The surface this nanobody covers is largely one helix, hydrophobic and aromatic at one end and crowded with acidic side chains at the other, flanked by a loop and by arginines from another helix. It belongs to a DUF5655 domain-containing protein from Marinococcus.

Target sequence: MSFENTFATKTRKYLNIDAQPEQQLIESTAREIMYYFMDLEEEFKNINDRKFHIEVGFHENYIKINKRKLTFELKHIPSHRITIIQKVNGSKAHIDHIIAKNDEARSEADETPFSRDLIRRYLIQTFGDALDLSNIY

Starting nanobody: EVQLVESGGRLVRTGGSLRLSCAASGSNVDRMKMGWFRQAPGKEREVVALITSTGGRTWHADFVKGRFTISRDNAKNTVYLQMNSLKPEDTAVYYCAARYRFSTHTYWGQGTQVTVSS

This is the structural model for those sequences.
């Protein structure tokens, strides 16, 4: 097989990435996270304080309260996933990834299917002590 | 029981403009985030633009950014899509969509056809 034939074949594969089931599943999940953050932002009723910031988007959503930040980032390289990033007092960690497995979006850490409960667990993990949420949820 | 009725879809020339409307009725529709989706023949439905229940935040897909603008008038329970600089690839059925806060259920309208001729 010629180099030119191989190059063209790999180019077709590369350009067809939008039709891949894994990409579609993870992008659908990213939209659901964005919808959740749109709703969450409205619950704060325009808090105007420099220690509070919320960002809503298809590629990135985050909420920062004082020195604690939780971020959801849509990534496609090396694989389609949503990376969950926690930052607490300057210490940053990738605490989980949401990946496509068995035709579902799932937590890589514990294989739990994606749902709003998973988002709430990340919020409690990041802010629960500071906001006294563990007693309530 | 939530009903969404789109209007304003028609044939327009490339470079033209069009405004779509979606009238919402039902319980507490002023508490719903709303949006516009589109579906071209042979393609999957794709999100075009979203707006929060108060209108305080909007989002637009990259392929329409700078050309389309979502807005809403809560006194009329109506959401709009202003479409400028229309291209043939914008030809699709445009659907209005709504969700209550923190719901995963989407209410859909019946759609309105937009056709952009070269």

Nothing here was tested at the bench: structures and effects on binding are all model predictions. Residues are numbered sequentially along each chain, without an antibody scheme. Every swap is in the binder, and each candidate was built on and compared with the current lead, initially the starting nanobody.

The first candidate was S53N/R99H/F102H. In CDR2, S53 hydrogen-bonded to target E42. In CDR3, R99 formed a salt bridge with target E32 and leaned on target Y35, while F102 nestled among target Y36, D39, L40 and E43, with backbone hydrogen bonds to target D39 and R116. The modelled interface deteriorated sharply. No reliable pose emerged, so the damage could not be traced to one swap.

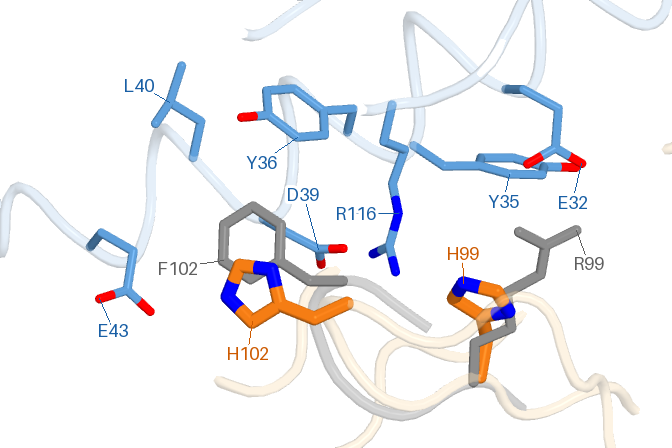
F102H and R99H overlaid on the earlier pose, with old side chains gray, new ones orange and target residues, including E32, Y35, Y36 and D39, blue. Each close-up shows one of several predicted models, with close polar atoms joined by dashes; the discussion ignores those that don't recur across predictions.

R57P/F102M changed that phenylalanine along with CDR2's R57, which paired with target E41 and rested against target V56. This was expected to be a much weaker binder, and its placement was uncertain. Proline cannot supply a salt bridge and methionine has no flat ring, so either loss may have mattered.

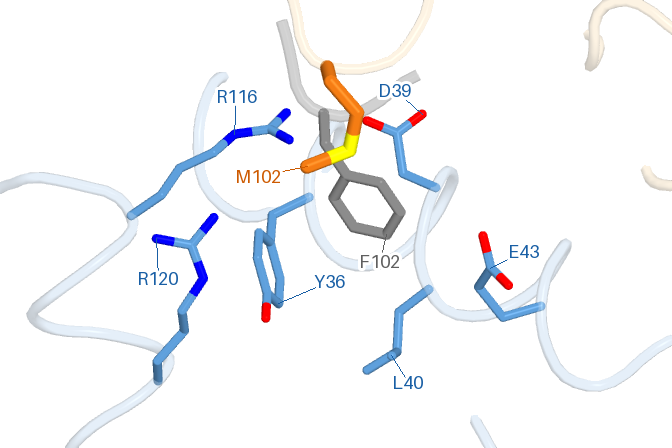
F102M among target Y36, D39, L40 and E43.

In L50T/S103T, the CDR2 leucine had lain across target M34, Y35 and M38, while the CDR3 serine only grazed target R116. The modelled interface deteriorated badly, leaving no dependable pose. A small, polar threonine would plausibly cover that greasy patch poorly, though its effect was not isolated.

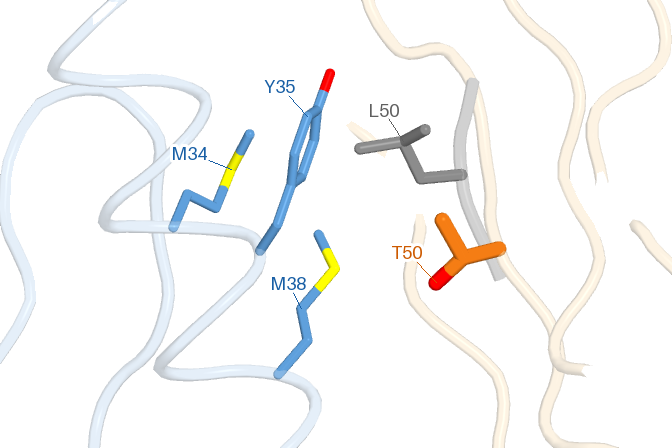
L50T beside target M34, Y35 and M38.

Next came T54S/R101K/H105F. T54 in CDR2 hydrogen-bonded to target E42. In CDR3, R101 lay against target D39 and paired with target E42 and E43, and H105 had no consistent partner. The modelled interface improved, and this became the current lead.

F105 now rested on target Y35, K101 kept the contacts with target D39 and E43, and S54 let go of the target. Nearby, binder K33 gained a salt bridge to target E42, binder R99 paired with target D39, and binder S103 gained a backbone hydrogen bond to target R116. The binder lost S53's side-chain hydrogen bond and some packing by K33 and T52. The new aromatic contact and rearranged charge pairs probably outweighed those losses, but no swap can take sole credit.

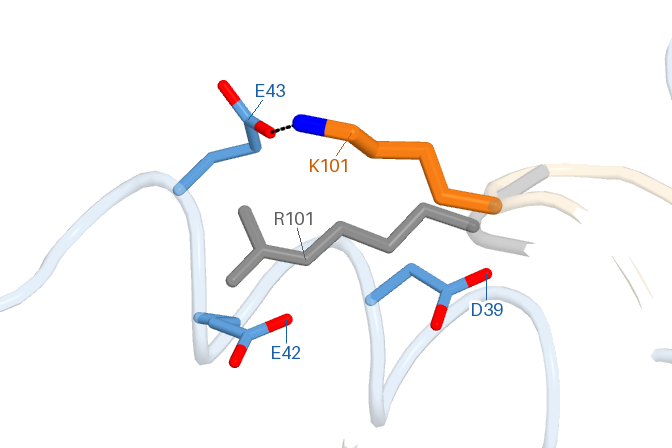
R101K with target D39, E42 and E43.

L50I/F102M/F105Y altered the leucine on target Y35 and M38, the ring beside target Y36 and L40, and the new ring on target Y35. A far weaker binder was predicted, with no trustworthy pose. Although the swaps look conservative, these contacts may depend on shape as well as hydrophobicity.

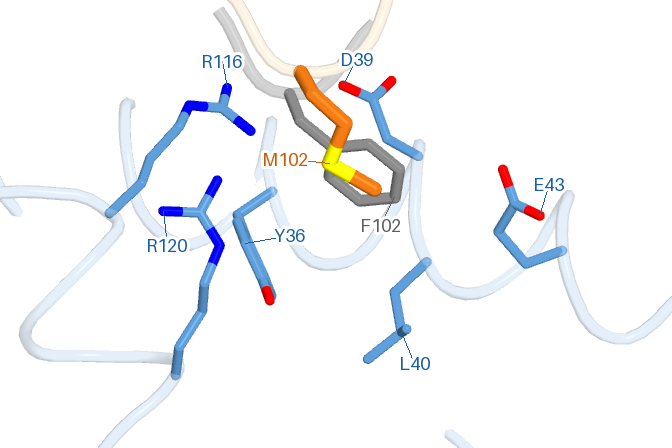
F102M near target Y36, L40, R116 and R120.

R57Y/R99L/F102R replaced the arginines paired with target E41 and D39, together with the phenylalanine against target Y36 and L40. The modelled interface deteriorated severely, and the binder could not be placed with confidence. Removing two salt bridges and putting a charge into a partly hydrophobic site are both plausible causes.

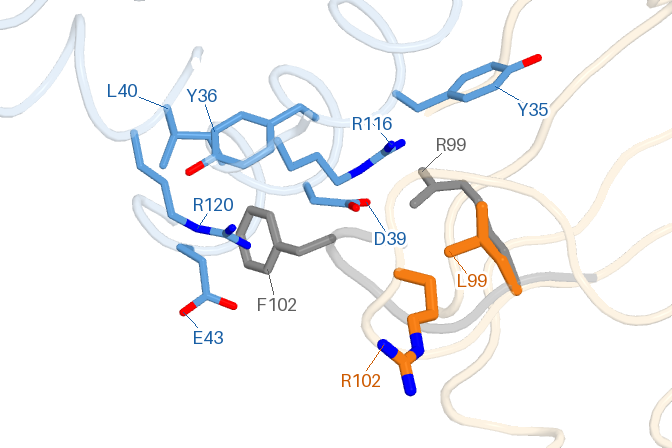
F102R and R99L overlaid on the earlier pose, beside target Y35, Y36, D39 and L40.

With R57H/T104D, the contacts in play were the salt bridge to target E41 and a hydrogen bond from CDR3's T104 to target E32. The candidate was expected to bind much more weakly. H57 touched target M38 and V56 but offered target E41 only a hydrogen bond. D104 paired with target R116 yet sat close to target E32, so repulsion probably offset its new salt bridge.

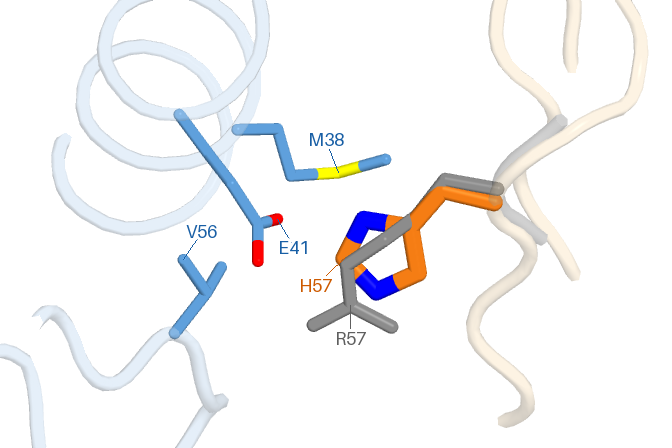
R57H with target M38, E41 and V56.

R57N/K101E/S103Y changed the partners of target E41 and E43, plus the serine whose backbone bonded to target R116. Here the modelled interface deteriorated steeply. N57 made no lasting contact, Y103 merely brushed target R116, and E101, still against target D39, sat near target E42 and E43. Binder W59 gained packing on target M38, but binder R99 approached the like-charged target R116. Trading attraction for repulsion likely explains much of the loss.

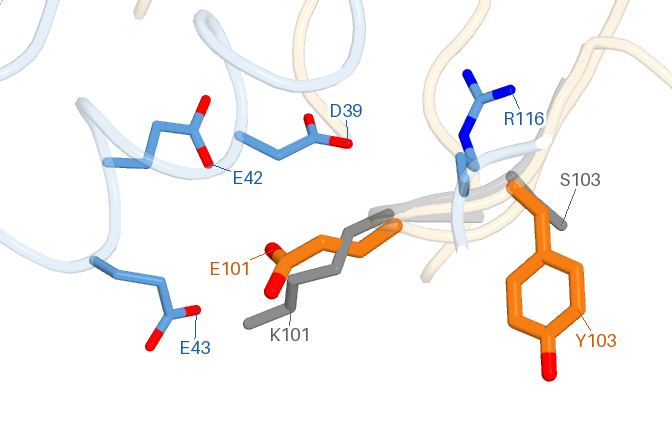
K101E and S103Y with target D39, E42, E43 and R116.

R57K/F102L revisited the arginine on target E41 and the ring among target Y36, D39, L40 and E43. The prediction was for a much weaker binder. K57 hardly reached its partner, and L102 lost the ring's packing, retaining only a backbone hydrogen bond to target D39. Binder S103 also lost its bond to target R116, and new contacts with target Q24 and G57 did not compensate. Preserving charge and hydrophobicity was apparently insufficient without the original reach and shape.

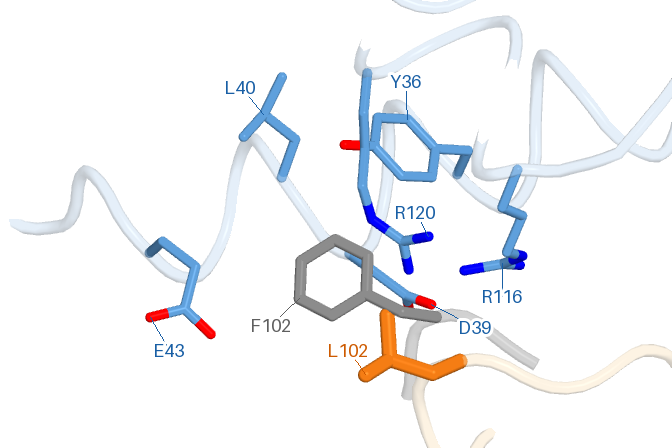
F102L among target Y36, D39, L40 and E43.

In W59Y/R99Y, the CDR2 tryptophan had covered target M34. The arginine had lain on target Y35, hydrogen-bonded to its backbone and paired with target D39. The modelled interface deteriorated greatly, with no clear pose to inspect. Tyrosine offers less surface than tryptophan and lacks arginine's charge, and either could have contributed.

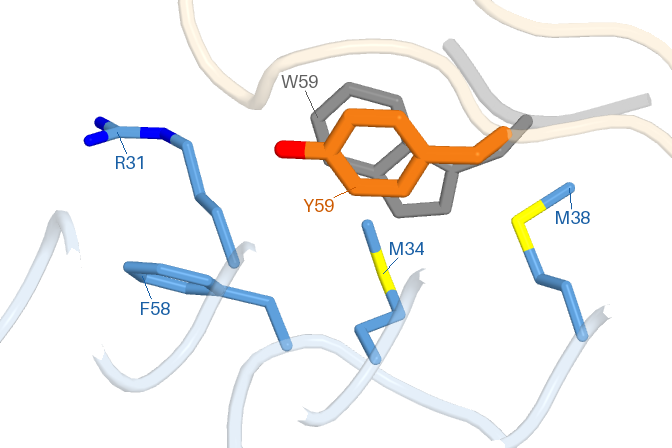
W59Y near target R31, M34, M38 and F58.

R57E/F105I exchanged the side chains facing target E41 and Y35. This candidate was expected to be a far weaker binder, and its position was unresolved. Glutamate would presumably repel target E41, while isoleucine would give up the contact between aromatic rings.

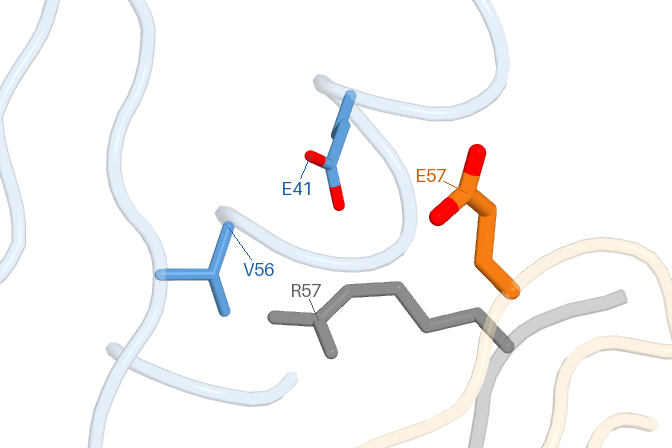
R57E beside target E41 and V56.

R99L/F102H changed two CDR3 residues that met target D39, one also lying on target Y35 and the other on target Y36 and L40. The modelled interface deteriorated heavily and gave no credible pose. Leucine cannot reproduce arginine's polar contacts, and histidine may be too small and polar to stand in for phenylalanine.

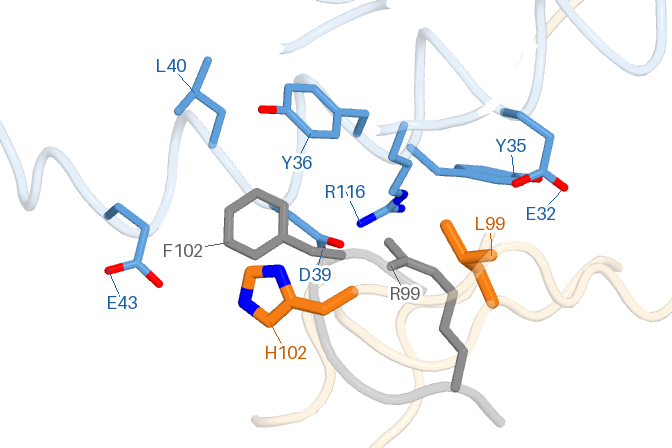
F102H and R99L with target Y35, Y36, D39 and L40.

T104Q/F105R replaced the threonine bonded to target E32 and the ring on target Y35. A weaker binder was predicted. Q104 settled against target R116, but R105 found no stable partner. The salt bridges from binder K33 to target E42 and from binder R99 to target D39 disappeared, while some starting contacts returned. This partial reversal suggests that the ring at 105 helped support the lead's arrangement.

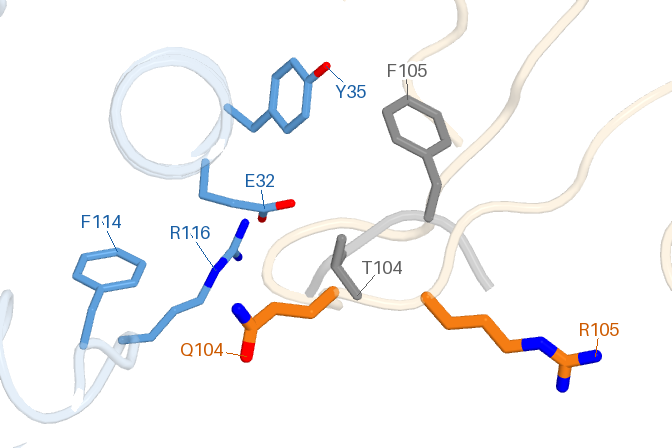
T104Q and F105R with target E32, Y35, F114 and R116.

R57T/K101Y/F105Y altered the residues paired with target E41 and E43, along with the ring on target Y35. The modelled interface deteriorated. Y105 preserved the ring contact and Y101 lay against target D39 and E42, but T57 was disengaged. The lost salt bridges seem the likeliest cost, despite added packing between binder W59 and target M38.

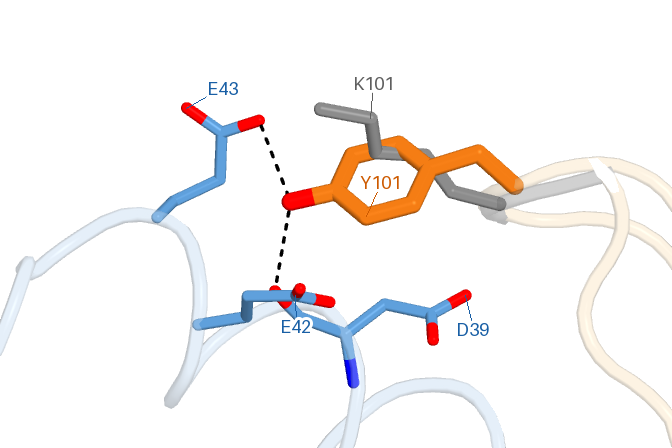
K101Y beside target D39, E42 and E43.

In K33R/G56D, the CDR1 lysine had bridged target D39 and E42, while the CDR2 glycine had no regular contact. The candidate was expected to be a stronger binder and became the current lead. R33 kept both salt bridges, and D56 added one to target K45, in a loop just past the acidic stretch. That pair is the most visible explanation, although arginine's broader hydrogen-bonding group may also have helped.

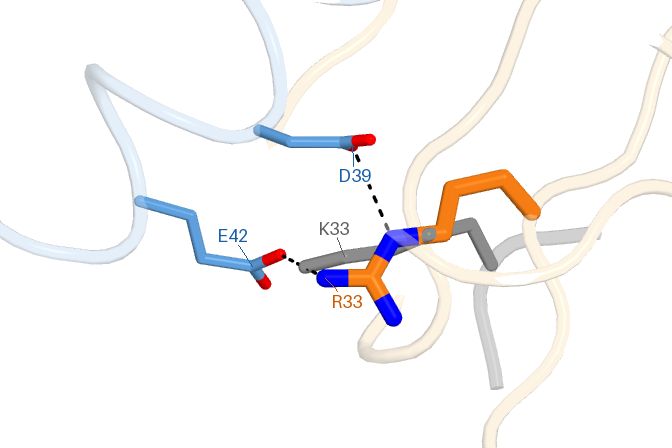
K33R with target D39 and E42.

Y100E/F102Y changed a CDR3 tyrosine that only skimmed target D39 and the phenylalanine among target Y36, D39, L40 and E43. The modelled interface improved, and both swaps were carried forward. Y102 kept the backbone bonds and most of the packing while adding a hydrogen bond to target E43. Tyrosine probably suited the site by retaining the ring and offering a hydroxyl to its acidic edge. E100 remained marginal, so its contacts explain no contribution.

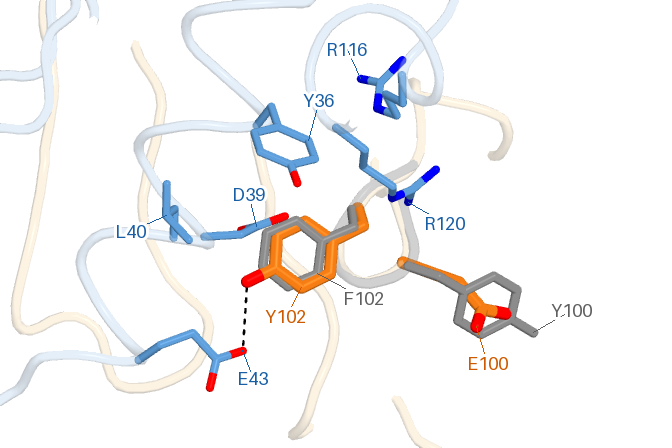
F102Y and Y100E with target Y36, D39, L40 and E43.

R99K/Y102F/S103P changed the arginine on target Y35 and D39, the tyrosine bonded to target E43, and the serine bonded through its backbone to target R116. The modelled interface deteriorated drastically, with no convincing pose. Phenylalanine had served in earlier leads, so suspicion falls mainly on lysine's different geometry and on proline, which constrains the loop and lacks a backbone NH.

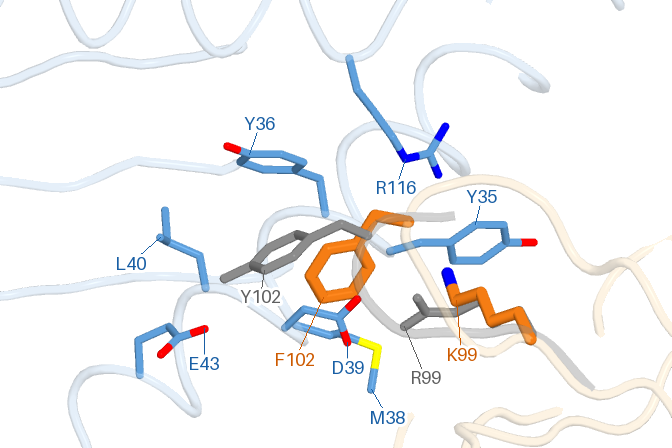
Y102F and R99K overlaid on the earlier pose, near target Y35, D39, E43 and R116.

The best design overall was therefore the lead carrying K33R/T54S/G56D/Y100E/R101K/F102Y/H105F. Its interface was confidently modelled, and it was expected to be a much stronger binder than the starting nanobody.

Final sequence: EVQLVESGGRLVRTGGSLRLSCAASGSNVDRMRMGWFRQAPGKEREVVALITSSGDRTWHADFVKGRFTISRDNAKNTVYLQMNSLKPEDTAVYYCAAREKYSTFTYWGQGTQVTVSS

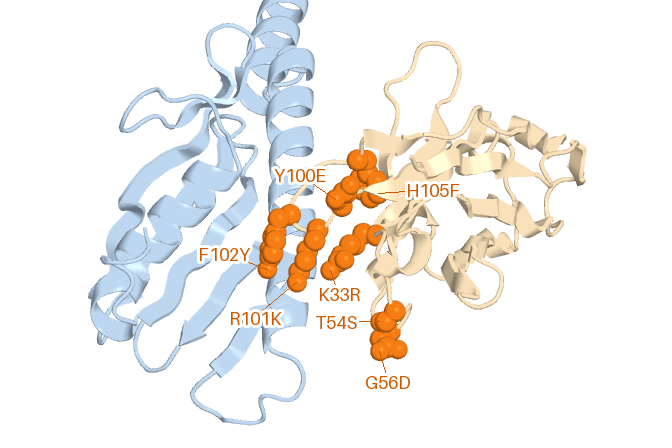
The whole final complex, with the target pale blue, the binder pale orange and side chains that differ from the start as orange spheres.

Against this target, the predictions favor positive side chains along the acidic stretch: binder R33 facing target D39 and E42, binder R57 facing target E41, binder R99 facing target D39, and binder K101 facing target E43. Every candidate that replaced R57 or R99 lost ground, even with lysine, though all carried other swaps too. An acid at binder position 56 appears to suit target K45.

They also favor a six-membered aromatic ring at binder position 102, with tyrosine in the best design, and hydrophobic cover from binder L50, W59 and F105 over target M34, Y35 and M38. The binder's small, polar S103 and T104 complete the interface with hydrogen bonds to target R116 and E32. The predictions argue against acids at binder positions 57, 101 and 104, where they would face target acids, and against giving up the rings at 102 and 105, even for other hydrophobic side chains.